Biochemist: The target is the long form of the type VI secretion system protein TssL, from Pseudomonadota.

Target sequence: PHTRPPPGHRRQTAAALAPRVAAVTAAGWLTVQTEGDGRSTVRLASASMFPSGSAELDADQTRLLERVAAALEQVPGRVVVVGHTDDQPVRSLRFKDNFALSARRAQSVGAVLAAGLRDPRRGQTSGAGDSQPIALPPQLPGNRARNRRVEILLIPET

Starting minibinder: GVEEEFEVVEVFYERFGHPENPGYRLVIHLGLALYKLYLEKRRRGEPVPPELEELVREFKEANEERFREAREEVRRRR

Here is the predicted structure of the unmutated complex.
Amino acid sequence: PHTRPPPGHRRQTAAALAPRVAAVTAAGWLTVQTEGDGRSTVRLASASMFPSGSAELDADQTRLLERVAAALEQVPGRVVVVGHTDDQPVRSLRFKDNFALSARRAQSVGAVLAAGLRDPRRGQTSGAGDSQPIALPPQLPGNRARNRRVEILLIPET
Amino acid sequence: GVEEEFEVVEVFYERFGHPENPGYRLVIHLGLALYKLYLEKRRRGEPVPPELEELVREFKEANEERFREAREEVRRRR
């Protein structure tokens, strides 16, 4: 059962280094978080990926995402891309609301990832708009910046 | 130099790239993939985006001992 690990295994020999390996971050524009159930989240700050109100990626960001895809290819599981906005209304004629903007941003990221995966059907995309903030209260400027993100979820096979 | 570091990346992958936890495995492979991108840009003399440089620095710091071990192994194989 779930209560404790088996005794006598070598799993504890790397315990001092495991948290550092699990938390690769770079000044907030790319972070990786591993969950207890094996899921992992790669978070990409939207300001680093997209111009304001845009869902288009430039060449540098495309190359970064190609490397993310190469890493994802080495680990089996479903890949779910979710776009997120902050709490502010969309001020663009191209997108009717935050769900539309976030969905298109997820699709842009997902297209690059799918091109780099041997089985592109591993990948799915969706937009969550501002419905799933990670930084609260959501209206503070620093929290808005953290909430403007694209998340790439690796969900292990069952 | 740069060529030695590419070899270090390969040894790092061999020794540390296969943790059972899928999340830790992703972290390692992502870090190595981005480090390789960094090394490729350095080899070609291309500008390195500051965000990539910072990420590589953090990855190397978090894995300093593992990189030391990998580098020692590369030199033993010579």
């Amino acid at each position: 059962p779930h209560t404790r690990p088996p005794p006598g295994h070598r799993r504890q020999t790397a315990a001092a280094l495991a948290p550092r390996v699990a938390a690769v971050t770079a000044a907030g524009w790319l972070t990786v978080q591993t969950e207890g159930d094996g899921r992992s989240t790669v978070r990409l700050a939207s300001a680093s990926m997209f111009p304001s109100g845009s869902a288009e990626l430039d060449a540098d960001q495309t190359r970064l995402l190609e490397r993310v895809a190469a890493a994802l290819e080495q680990v089996p599981g479903r890949v779910v891309v979710v776009g997120h906005t902050d709490d502010q209304p969309v001020r663009s004629l191209r997108f009717k609301d935050n769900f539309a903007l976030s969905a298109r941003r997820a699709q842009s990221v997902g297209a690059v990832l799918a091109a780099g995966l041997r089985d592109p059907r591993r990948g799915q995309t969706s937009g969550a708009g501002d419905s799933q903030p990670i930084a609260l209260p959501p209206q503070l400027p620093g929290n808005r910046a953290r909430n403007r993100r694209v998340e790439i979820l690796l969900i292990p096979e069952t | 130099g740069v060529e030695e570091e590419f070899e270090v990346v390969e040894v790092f992958y061999e020794r540390f790239g296969h943790p059972e936890n899928p999340g830790y495995r992703l972290v390692i492979h992502l870090g190595l993939a981005l480090y390789k991108l960094y090394l490729e840009k350095r080899r070609r003399g291309e500008p390195v985006p500051p965000e990539l440089e910072e990420l590589v620095r953090e990855f190397k710091e978090a894995n300093e001992e593992r990189f030391r071990e990998a580098r020692e192994e590369v030199r033993r194989r010579r």

Structural biologist: Structures and outcomes alike are computational predictions, judged at the interface rather than measured.

Biochemist: Does the binder substitution Leu30Glu outperform the starting design?

Structural biologist: No, it is predicted to underperform badly. Leu30 rests against the target's Val68 and Ala71, while the variant has no reliable placement. Burying a charge on that nonpolar surface is probably costly.

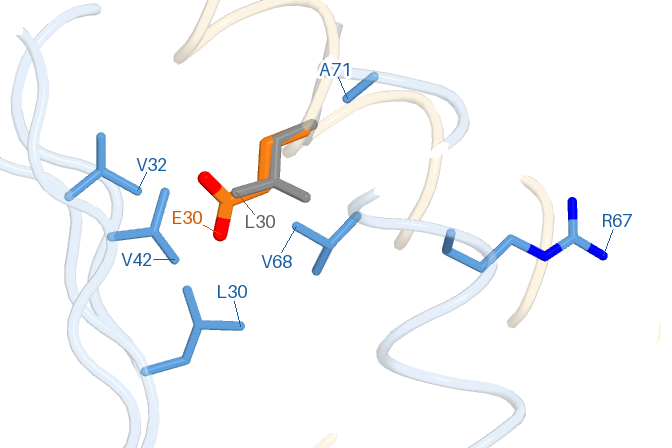
Leu30Glu overlaid on the earlier pose, with the old side chain gray, the new orange, and target residues including Val68 and Ala71 blue. Only one of the repeated predictions is pictured each time, with dashes for its possible hydrogen bonds; the text counts only contacts that most of the models share.

Biochemist: Where does Glu14Arg/Leu26Phe belong: stronger, weaker or unchanged?

Structural biologist: Stronger in prediction, so it becomes the incumbent. Phe26 keeps leucine's contacts with target Ala71, Leu72 and Leu154 and adds Ser40 and Val42, suggesting the ring fills this pocket better. Position 14 makes no lasting contact either way, though this round cannot separate the substitutions.

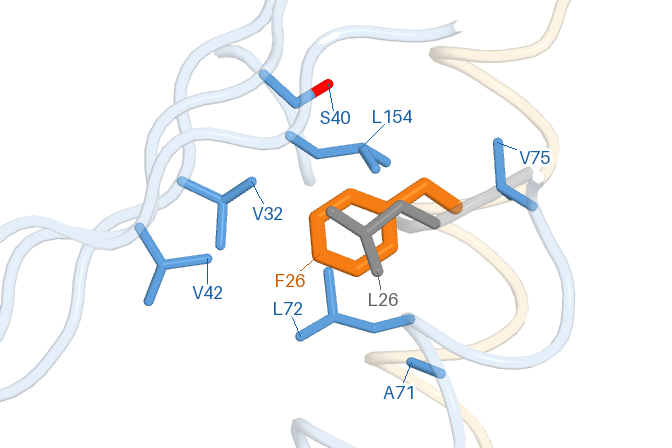
Leu26Phe among target Ser40, Val42, Ala71, Leu72 and Leu154.

Biochemist: Does Leu34Lys/Arg76Met compromise binding?

Structural biologist: Yes, the predicted loss is severe, with no dependable pose. Leu34 grazes target Leu64 and Arg67, whereas Arg76 has no steady partner. Lysine may be repelled by that target arginine.

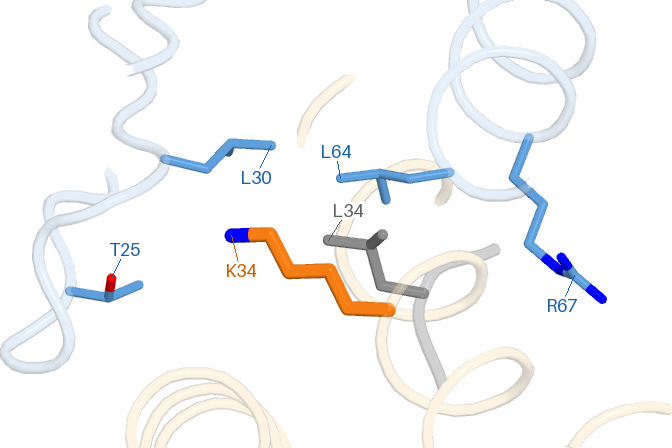
Leu34Lys with target Leu64 and Arg67.

Biochemist: Is Arg14Asp/Phe26Leu/Glu73Gln better, worse or equivalent?

Structural biologist: A worse binder, as modelled. Returning to leucine gives up target Ser40 and Val42. Positions 14 and 73 have no stable contacts before or after, making the lost ring the likeliest cause.

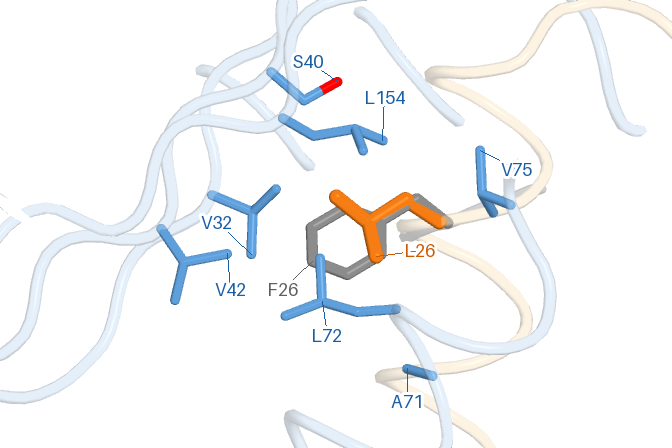
Phe26Leu with target Ser40, Val42 and Leu154.

Biochemist: Does Phe26Pro/Arg44Val weaken or strengthen the association?

Structural biologist: It greatly weakens the predicted association, leaving no convincing pose. Proline removes the pocket-filling ring and may distort the binder's second helix. Any relief from removing Arg44's charge near target Arg63 apparently cannot compensate.

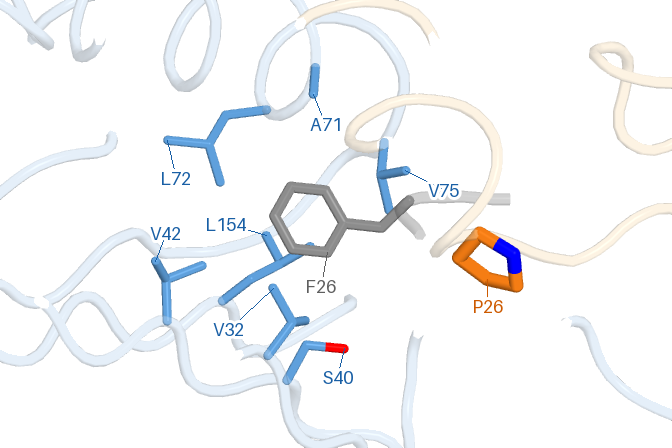
Phe26Pro overlaid on the earlier pose, with target Val42, Leu72 and Leu154.

Biochemist: What does Ile28Val mean for binding?

Structural biologist: Predicted binding is essentially unaltered, and the incumbent stays. The shorter valine loses isoleucine's contact with target Pro19, while binder Gly23 gains a backbone hydrogen bond to target Gly38. These changes may be minor or may cancel.

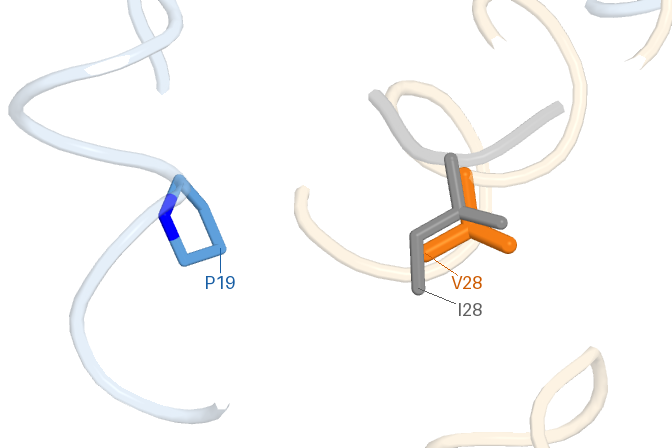
Ile28Val with target Pro19.

Biochemist: Does Phe26Val/Lys41Met/Leu55Phe beat the incumbent?

Structural biologist: No, it is predicted to fall far short, with no trustworthy placement. It removes Phe26's ring, the charge pairing Lys41 with target Asp60, and the leucine lying against target Trp29. Any of these could matter.

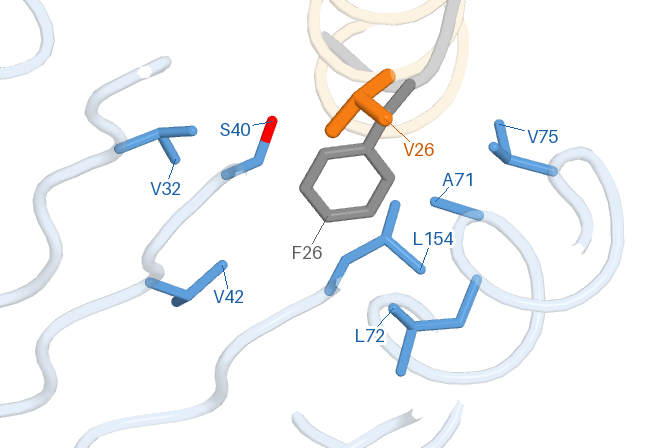
Phe26Val overlaid on the earlier pose, with target Ser40, Val42 and Leu72.

Biochemist: How would you classify Arg15Tyr/Tyr24Glu/Arg66Leu: stronger, weaker or unchanged?

Structural biologist: Stronger by prediction, and all three carry forward. Position 24 trades target Ala18 and Pro19 for Ala14, position 66 newly brushes target Gln12, and position 15 remains unengaged. The binder shifts, its Asn21 and Gly23 hydrogen bonding to the target backbone at Gly36 and Gly38, and its Phe26 reaching target Val75. That reseating may explain the gain, but no single substitution can take credit.

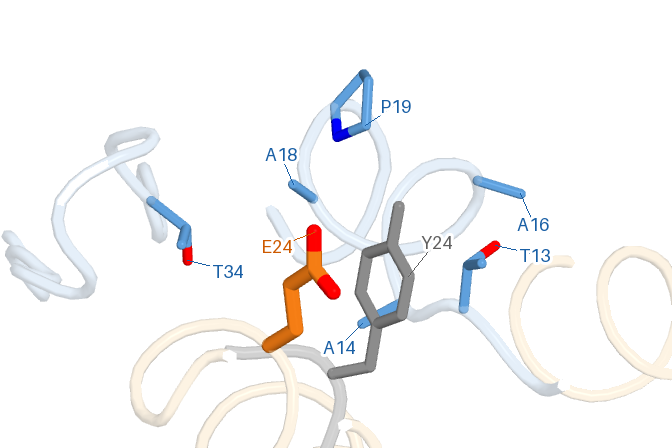
Tyr24Glu with target Ala14, Ala18 and Pro19.

Biochemist: Does Tyr15Trp/Phe16His/Glu24Tyr compromise binding?

Structural biologist: No, it roughly matches the incumbent in prediction and is not kept. Trp15 picks up target Pro6, Tyr24 adds target Ala18 and Val21, and position 16 stays unengaged. Losses elsewhere, including binder Val27 against target Leu17, may offset this. Glu24 itself seems dispensable.

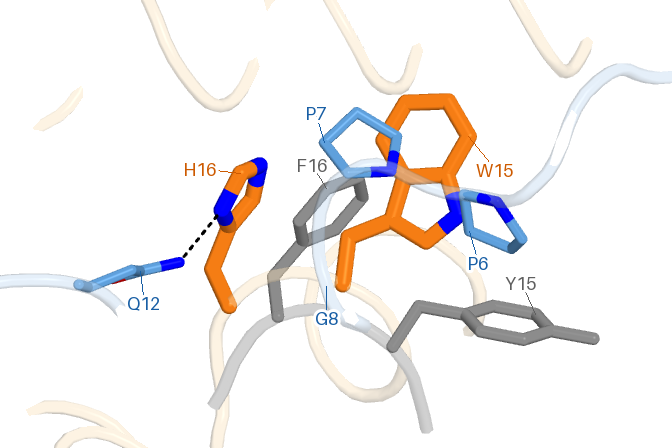
Tyr15Trp/Phe16His with target Pro6, Pro7, Gly8 and Gln12.

Biochemist: Evaluate Leu55Glu/Glu65Val: better, worse or equivalent?

Structural biologist: Far worse in computed binding. Leu55 lies against target Trp29, but glutamate only skims target Val24 and Leu30, and the binder moves. Position 65 has no steady contact either way, so losing nonpolar packing on the tryptophan is the likelier explanation.

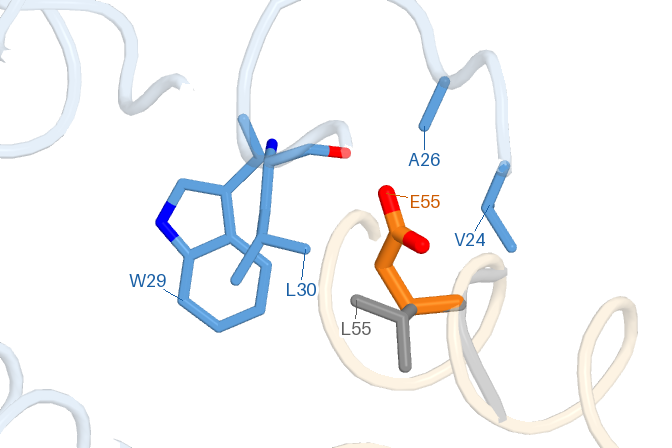
Leu55Glu, with the old binder overlaid on the new pose, near target Val24, Trp29 and Leu30.

Biochemist: Does Ala33Arg/Leu37Val strengthen or weaken the association?

Structural biologist: It sharply weakens the modelled association, and no reliable pose emerges. Ala33 and Leu37 both lean on target Arg67. A new arginine probably repels it, while valine offers less reach and suits a helix less well.

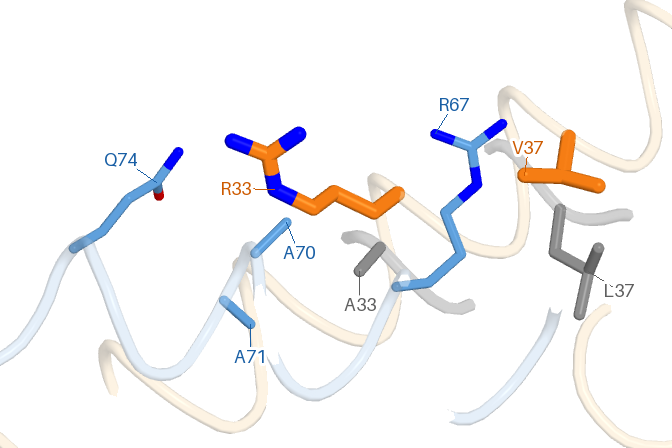
Ala33Arg/Leu37Val with target Arg67, Ala70, Ala71 and Gln74.

Biochemist: Summarise the consequence of Phe26Val/Leu55Ile.

Structural biologist: Greatly reduced binding is predicted, without a credible placement. Valine probably cannot span Phe26's pocket, and isoleucine may fit target Trp29 less well than leucine. Both branch near the backbone, which helices tend to disfavor.

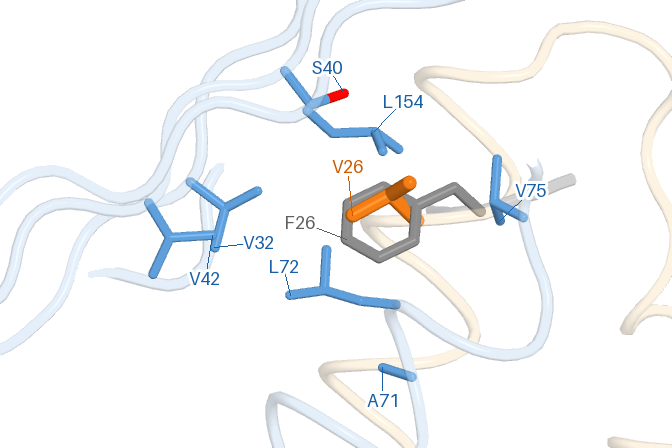
Phe26Val with target Val42, Leu72, Val75 and Leu154.

Biochemist: Does Phe26Gln/Arg44Glu/Glu54Leu outperform the incumbent?

Structural biologist: No, predicted binding is far poorer and the pose uncertain. In the incumbent, Arg44 sits near target Arg63 and Glu54 grazes target Arg20. Reversing the charge at 44 looks favorable on paper, so I suspect the polar glutamine replacing Phe26 in its largely nonpolar pocket.

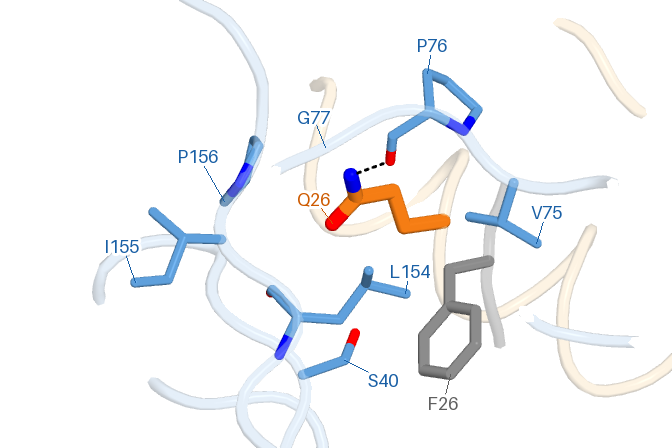
Phe26Gln with target Ser40, Val75, Leu154 and Pro156.

Biochemist: Where does Phe26Leu alone fall: stronger, weaker or unchanged?

Structural biologist: Weaker, as predicted here. Leucine retains target Ala71, Leu72 and Leu154 but loses Ser40, Val42 and Val75. The binder shifts and drops its hydrogen bonds to target Gly36 and Gly38. This round isolates phenylalanine's advantage, probably its fuller fit.

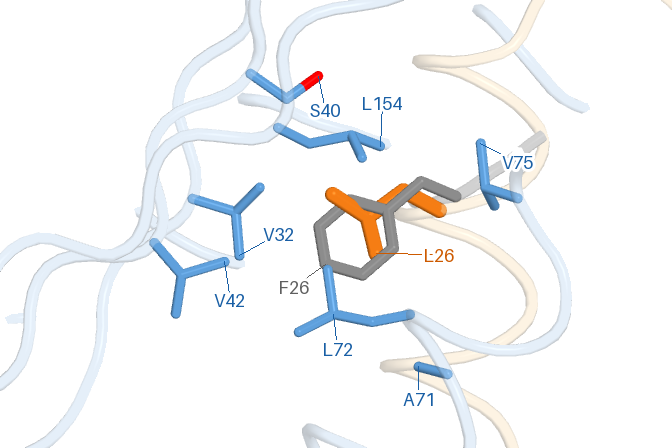
Phe26Leu among target Ser40, Val42, Ala71, Leu72 and Val75.

Biochemist: Does Leu34Val/Asn63Val compromise binding?

Structural biologist: Yes, modelled binding declines. Position 34 exchanges light contact with target Leu30 and Leu64 for packing against Trp29, while position 63 still brushes target Leu17. The binder shifts and loses contacts with target Ala14 and Val75, perhaps giving up more than it gains.

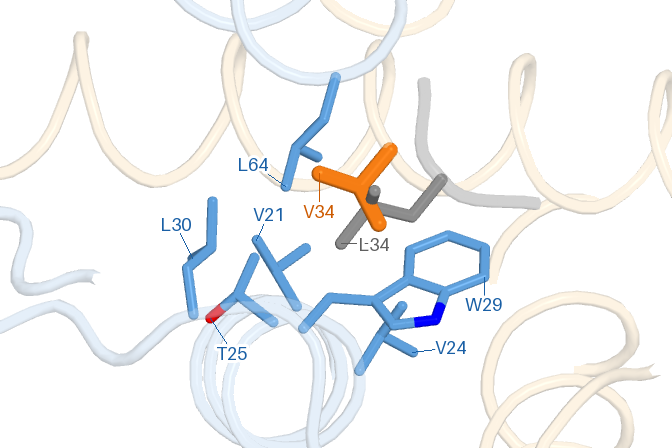
Leu34Val with target Trp29, Leu30 and Leu64.

Biochemist: Is Ala33Glu better, worse or equivalent?

Structural biologist: A far better binder in prediction, and the new incumbent. Glutamate keeps alanine's packing against target Arg67, adds a salt bridge to it, and reaches target Ala70. Charge pairing plausibly explains the gain, even though binder Glu58 loses its salt bridge to target Arg20.

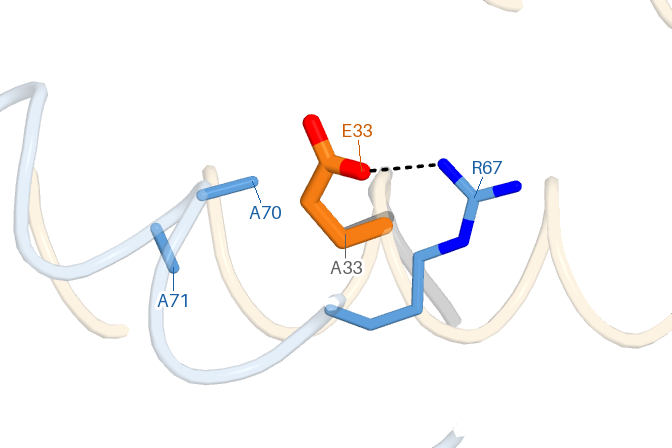
Ala33Glu with target Arg67, Ala70 and Ala71.

Biochemist: Which design is best overall?

Structural biologist: The one carrying Glu14Arg/Arg15Tyr/Tyr24Glu/Leu26Phe/Ala33Glu/Arg66Leu. It is predicted to bind far better than the start, with a confidently modelled interface.

Final sequence: GVEEEFEVVEVFYRYFGHPENPGERFVIHLGLELYKLYLEKRRRGEPVPPELEELVREFKEANEELFREAREEVRRRR

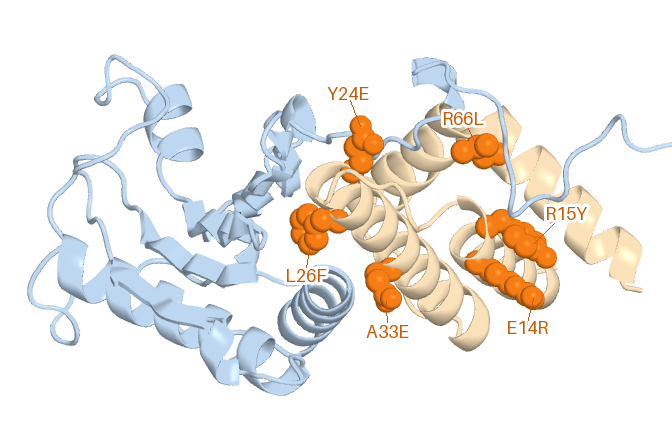
The final complex, with the target pale blue, the binder pale orange, and side chains differing from the start as orange spheres.

Biochemist: What does this target want from a binder?

Structural biologist: The predictions favor a second helix combining nonpolar packing with complementary charge. The clearest preferences are phenylalanine at 26, in the pocket around target Val42, Leu72 and Leu154, and glutamate at 33, beside target Arg67. Position 30 favors leucine over glutamate against target Val68 and Ala71.

Leucines at 34, 37 and 55 also look worth keeping, the last against target Trp29, though that evidence comes from combined substitutions. In the final model, binder Glu40, Lys41, Glu46 and Glu69 form salt bridges with target Arg67, Asp60, Arg63 and Arg10, respectively. Binder positions 15, 16, 24 and 28 appear more tolerant.

The predictions argue against smaller or polar residues at 26, negative charge at 30 or 55, and probably positive charge at 33 or 34, next to the target's Arg67.